A cysteine, small and fairly nonpolar, lay within the helical binding site of the target, a hemerythrin-like domain-containing protein from Sphingobacterium. Around it, hydrophobic side chains mingled with polar and acidic ones. The binder was a nanobody with three binding loops, CDR1 to CDR3, numbered here sequentially rather than by an antibody scheme.

Target sequence: METQEKIISTFEELQDAIRSLKNQMVEFELLFNQACDRHIASDFQKEWLLDRIASRHDIISLRHDSLLLVRETVAAFRDFDGFFLDLGQLLQSLEGLMLQHAEEEEYEVAAIIKHWHEKFANAVFFTADLTC

Starting nanobody: QVQLVESGGGLVQAGGSLRLSCAASGFTFSLSIMHWYRQAPGKEREWVAAITPFIGSPHYADSVKGRFTISRDNAKNTVYLQMNSLKPEDTAVYYCNVERIIRGGGSRQYWGQGTQVTVSA

Computed backbone of the complex, before any changes:
């Protein structure tokens, strides 16, 4: 069914995004260690570089953790055969998660959840434009 | 709060070995640069070794290269200093230190209480 194909494809996009962020977090470990080596070699003069790399990692880590929350929420509606059931409740659960984080003033997390709520909503409610 | 607790010091004859341990708490150990320093009587504190975050790269002062080995166990939040071929000039109080990078620039260092190492002729 076309709707199921679109939802499955959107879930695969989410999985790919999670893997991409995980790969970036692995790259951070290498870069941070190399910066630490340079910091020590310079008689501890590279604090700004370490802060810059760590700040980028904080952003990547927040995005990764946010996508894991989205995946956990959406996967709860996936059956044994890989089909998604109760699509209205799926969308309501993502909206609820988004609002929860917005109420706690975690606005970047809420924005990421909102983005994926919109992607799944588009997959659920997509219709071909019909000109009458 | 940051806590660093050294152990493993003692009296040893020249040519002997000791292994120092530093148990850490109150910070994200795996993301931190861990150091050993030492201070002999009447001398300034001197840097001995460091290990970088995660699995870690070791770094040594020239005076201890080839004799001392720094390592870390991130599961136990512990850093070690294996000291071999000890000499009387290695006699000092050995301090564990963590260097934490402050968001927005700079760094902050935290010190343990120290452990005495005495090497007799």
């Amino acid at each position: 069914m076309e709707t199921q194909e679109k939802i499955i494809s959107t879930f695969e996009e989410l999985q790919d995004a999670i893997r991409s962020l995980k790969n970036q977090m692995v790259e951070f470990e290498l870069l941070f260690n190399q910066a630490c080596d340079r910091h020590i070699a310079s008689d501890f003069q590279k604090e700004w570089l370490l802060d810059r790399i760590a700040s980028r990692h904080d952003i990547i880590s927040l995005r990764h953790d946010s996508l894991l929350l989205v995946r956990e929420t959406v996967a709860a509606f996936r059956d044994f055969d890989g089909f998604f059931l109760d699509l209205g409740q799926l969308l309501q659960s993502l909206e609820g998660l988004m609002l929860q984080h917005a109420e706690e003033e975690e606005y970047e997390v809420a924005a990421i959840i909102k983005h994926w709520h919109e992607k799944f909503a588009n997959a659920v409610f997509f219709t071909a434009d019909l000109t009458c | 709060q940051v806590q660093l607790v050294e152990s493993g010091g003692g009296l040893v004859q020249a040519g002997g070995s000791l292994r120092l341990s530093c148990a850490a708490s109150g910070f994200t150990f795996s993301l931190s640069i861990m150091h050993w320093y030492r201070q002999a009587p009447g001398k300034e504190r001197e840097w001995v070794a460091a290990i970088t975050p995660f699995i870690g790269s070791p770094h040594y002062a020239d005076s201890v290269k080839g004799r001392f080995t720094i390592s870390r166990d991130n599961a136990k939040n512990t850093v070690y200093l294996q000291m071999n071929s000890l000499k009387p000039e290695d006699t000092a109080v050995y301090y564990c230190n963590v260097e934490r990078i402050i968001r927005g620039g700079g760094s902050r260092q935290y010190w343990g209480q120290g452990t005495q190492v005495t090497v007799s002729a």

All structures and outcomes below were computed, and none was verified by measurement. Each candidate was made from and compared with the baseline, the best design up to that point.

## Candidate 1

Following E99G, I101R and G104F, the predicted complex was far less stable. Binder E99 had hydrogen-bonded to target H39, I101 had rested against target E47, L50 and D51, and the G104 backbone had bonded to target D51. The candidate could not be placed reliably, but deleting a hydrogen-bonding side chain and putting a charge beside a leucine were plausible costs. The starting design remained the baseline.

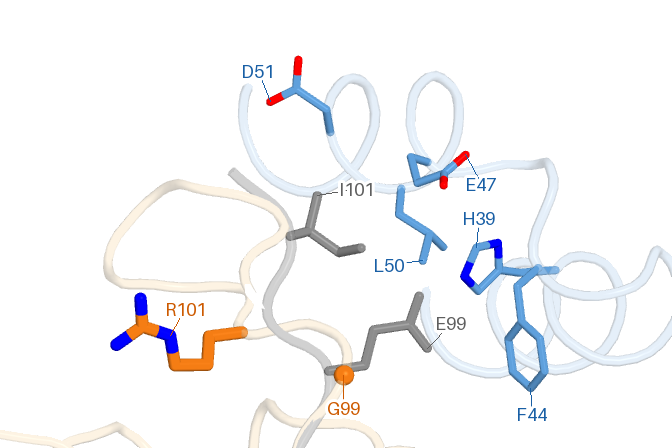
I101R and E99G on the earlier pose, with old side chains gray, new ones orange, and target H39, E47, L50 and D51 blue. These views use one predicted model apiece and draw its polar contacts as dashes; the text follows the consensus of the predictions, so the two can differ.

## Candidate 2

According to the model, T52Y, I101F and G104D increased binding. Binder Y52 gave up threonine's hydrogen bond to target N33 but reached further along the helix, touching I40 and bonding to D37 and the C36 backbone. Binder F101 kept target E47 and L50 and exchanged D51 for F32, a natural partner for an aromatic ring. Binder D104 made no lasting contact. Either new ring may have supplied the gain, and all three substitutions were carried forward.

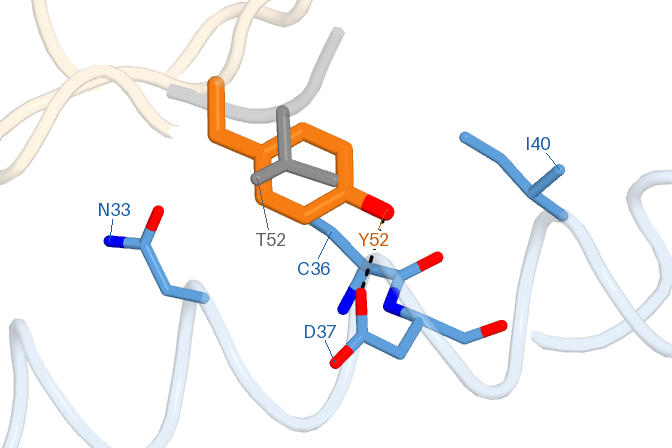
T52Y beside target N33, C36, D37 and I40.

## Candidate 3

The predicted effect of Y52N, F54L, I55L and S57W on binding was strongly detrimental. Binder N52 still bonded to target D37 but no longer reached I40, while binder L54 lost target H57. The bulky W57 spread across target L30, N33, Q34 and D37, apparently without making up for the two lost rings. The baseline was kept.

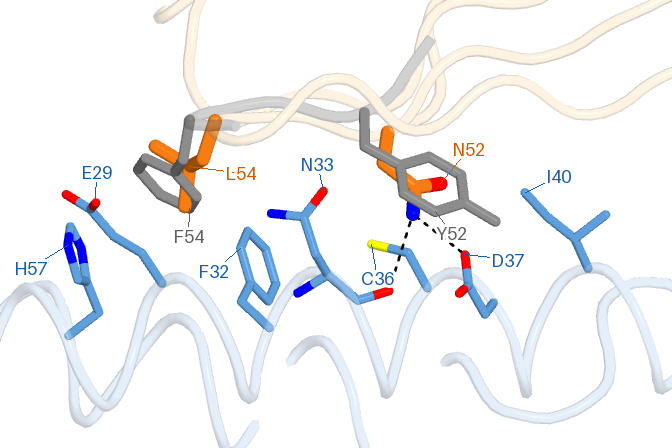
Y52N and F54L with target E29, D37, I40 and H57.

## Candidate 4

The binder was changed by L31I, P53D, F101R and I102T, and severe impairment of predicted binding followed. Binder L31, P53 and F101 had all touched target F32, whereas I102 had no regular partner. No reliable arrangement emerged, perhaps because two new charges suited that nonpolar ring poorly. The candidate was dropped.

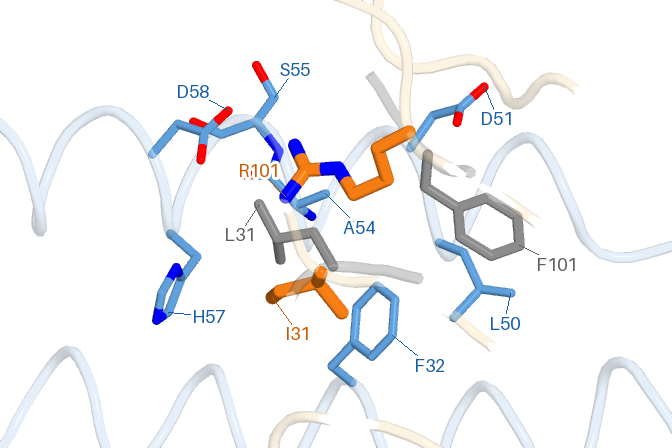
F101R and L31I on the earlier pose, near target F32, L50 and A54.

## Candidate 5

When Y52T, F54G and R108T were modeled, the complex was greatly destabilized. Binder T52 retained only target C36, and G54, lacking a side chain, lost target E29, F32 and H57. Binder T108 could not maintain arginine's salt bridge to target D51. Any of these losses could have mattered, and the baseline stood.

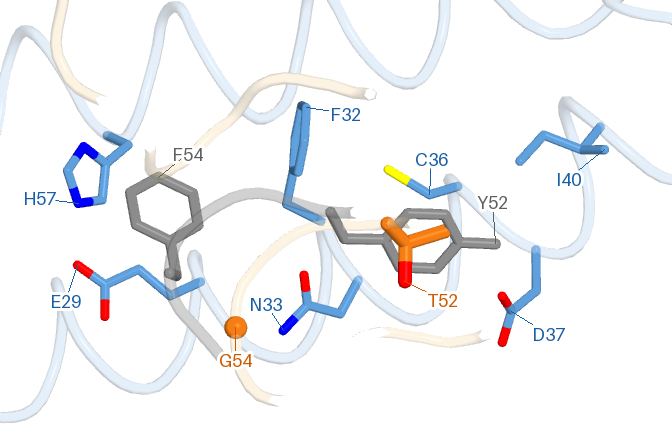
Y52T and F54G with target E29, F32, C36 and H57.

## Candidate 6

Following I33Y, F101V, I102H and R103Y, the computed complex was much less stable, with no dependable pose. Tyrosine may have crowded the place where binder I33 met target C36, while valine offered less surface to target F32 and L50. Binder I102 and R103 had held no steady contacts. Nothing was carried forward.

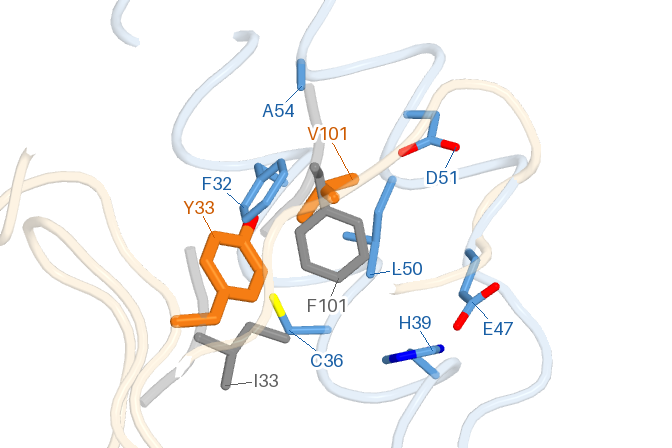
F101V and I33Y on the earlier pose, near target F32, C36 and L50.

## Candidate 7

According to the model, Y52T, P53I, G56S and S57N increased binding. Binder S57 had only grazed target N33, whereas N57 hydrogen-bonded to its backbone and to target D37. An amide both donates and accepts hydrogen bonds, which suits such a polar patch. Binder T52 bonded to target N33 and lay against F32 and C36, while binder I53 and S56 made little contact. Elsewhere, binder L31 gained target E29, I53 and H57.

All four substitutions entered the baseline. Y52T had also appeared in candidate 5, so its value could not be read from either result alone. Here N57 may have taken over tyrosine's bond to target D37.

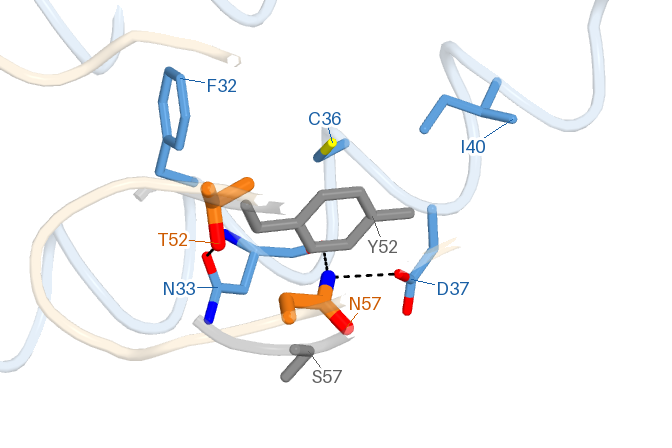
Y52T and S57N beside target F32, N33, C36 and D37.

## Candidate 8

The computed effect of L31F, I55G, F101I and R108Y on binding was highly detrimental, and the baseline stayed. The new contacts were uncertain. Likely costs included the side chain of binder I55, which had covered target E29 and L30, and the charge that had paired binder R108 with target D51.

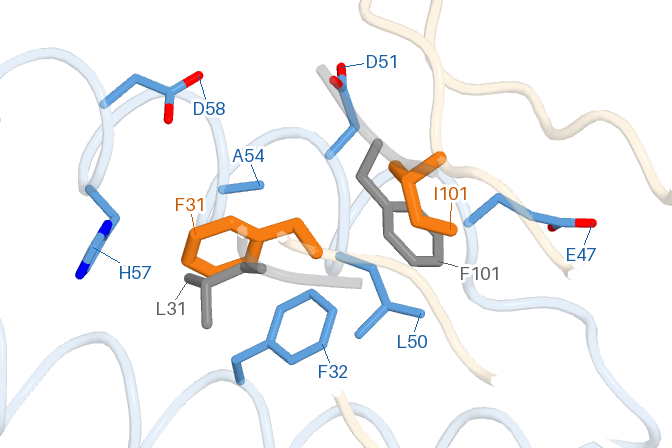
L31F and F101I with target F32, L50, A54 and H57.

## Candidate 9

The binder received I33A, F54Y, S56K and R108E, and predicted binding was greatly impaired. Without a trustworthy pose, the causes could only be inferred. Alanine may have left a gap where binder I33 had met target F32 and C36, and E108 could have been repelled by target E47 and D51. The candidate was set aside.

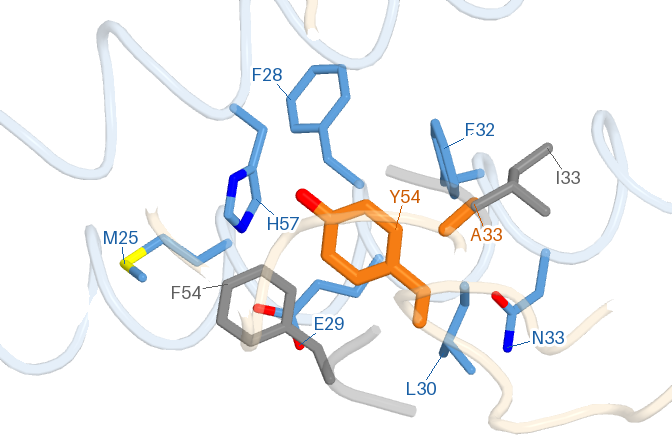
F54Y and I33A on the earlier pose, near target E29, F32 and H57.

## Candidate 10

When F54L, F101V, R103N and R108Q were modeled, the complex was destabilized. Binder L54 kept target E29 but lost H57, and binder V101 held none of phenylalanine's contacts. Replacing both arginines with neutral amides removed their salt bridges to target D51. The contacts did not explain why so many losses cost less than in other rejected candidates. The baseline was unchanged.

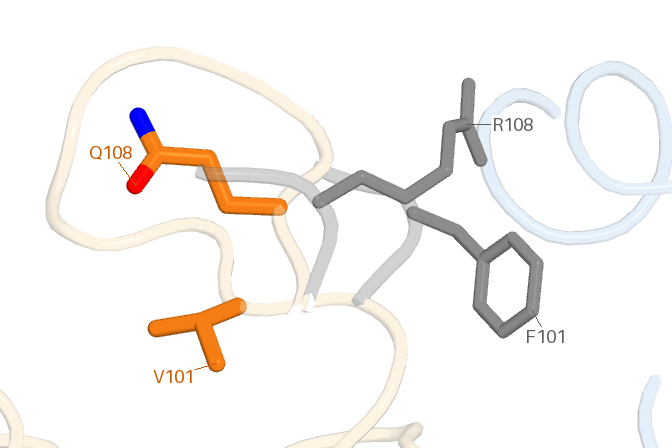
F101V and R108Q, with the old binder laid onto the new pose and no target residue close enough to draw.

## Candidate 11

Following I53P, I55G, N57G and F101I, the predicted complex was far less stable, and its geometry was unresolved. The glycines removed side chains that had engaged target E29, L30, N33 and D37, and may also have loosened CDR2. Binder P53 and I101 were both original residues, but restoring them in this company did not displace the baseline.

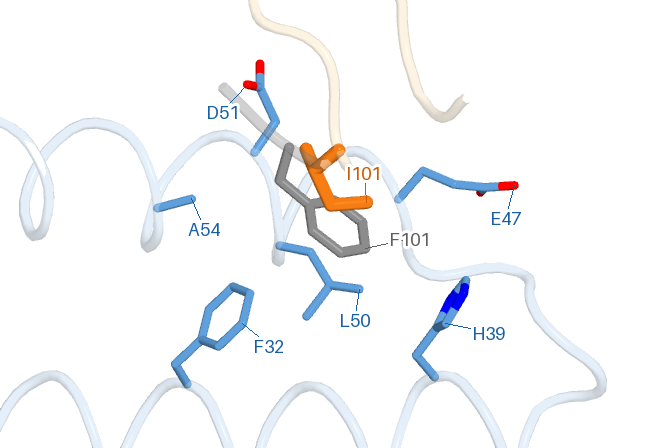
F101I near target F32, L50 and D51.

## Candidate 12

According to the model, L31F, N57L and F101V sharply decreased binding. Binder F31, though larger than leucine, lost target E29 and I53. Binder L57 resembled asparagine in size but lacked its hydrogen bonds, and V101 touched target L50, D51 and A54 while missing F32. New salt bridges from binder R103 to target D58 and from R108 to target E47 evidently did not compensate, so the baseline held.

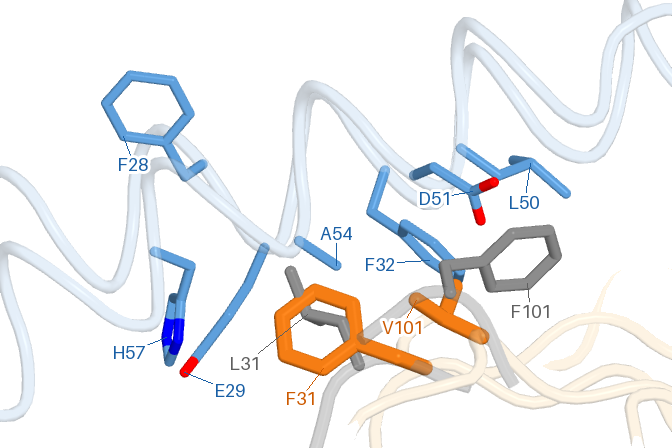
L31F and F101V with target E29, F32, L50 and A54.

## Candidate 13

The modeled effect of L31N, I55G, N57S and F101I on binding was very unfavorable, and no placement was convincing. Polar N31 probably suited target F32, I53 and A54 less well than leucine had, and binder S57 may have been too short to bridge target N33 and D37. The substitutions were discarded.

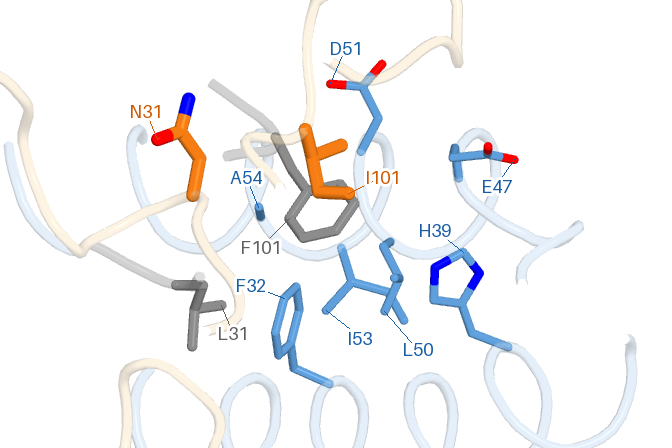
F101I and L31N with target F32, L50, I53 and A54.

## Candidate 14

The binder was changed by H35W, I55M, S56W and F101T, and a large loss of predicted binding followed. Tryptophan may have been too bulky where binder H35 had met target F44, and threonine too small and polar for target F32 and L50. No reliable structure was available to check either idea. The baseline remained.

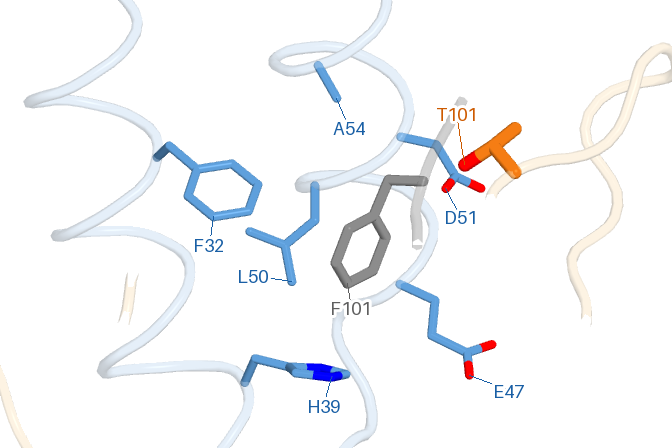
F101T on the earlier pose, near target F32, L50 and D51.

## Candidate 15

When S32Y, N57T, F101D and R108K were modeled, the complex was greatly destabilized and had no well-defined pose. Binder S32 had only brushed target F32, and K108 preserved a positive charge. Binder D101 was a likelier liability, replacing a ring with an acid beside target L50 and D51, though T57 may also have lost hydrogen bonds. The candidate was not kept.

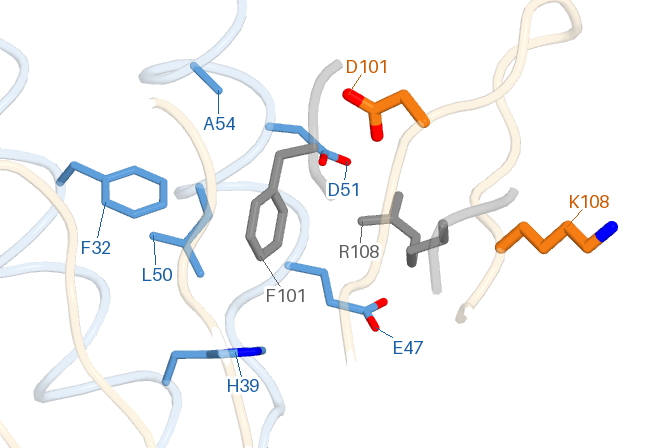
F101D and R108K on the earlier pose, near target F32, E47, L50 and D51.

## The final design

Candidate 7 was the best overall, with far better predicted binding than the start. It carried P53I, G56S, S57N, I101F and G104D.

Final nanobody: QVQLVESGGGLVQAGGSLRLSCAASGFTFSLSIMHWYRQAPGKEREWVAAITIFISNPHYADSVKGRFTISRDNAKNTVYLQMNSLKPEDTAVYYCNVERFIRDGGSRQYWGQGTQVTVSA

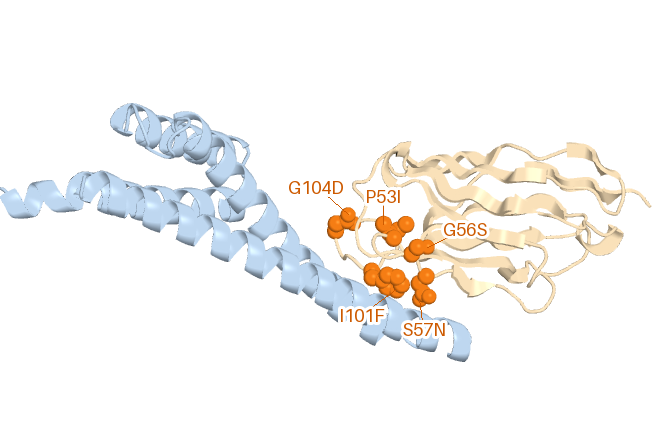
The final complex, with the target pale blue, the binder pale orange and side chains that differ from the start as orange spheres.

The predictions favored nonpolar cover for target F32, C36, L50 and A54, supplied by binder L31, I33 and an aromatic F101. Binder F54 lay against target E29 and H57, I55 against target L30, and H35 and W47 against target F44. Polar target residues called for hydrogen-bond partners: binder T52 and N57 for N33, binder N57 and H59 for D37, and binder E99 for H39. Arginines at binder positions 103 and 108 complemented target D51.

Because substitutions always came in groups, each preference remained an inference. Taken together, the predictions disfavored replacing binder F54 or F101, cutting contacting side chains down to glycine, bringing charges against the hydrophobic patch, and removing positive charge near target E47 and D51.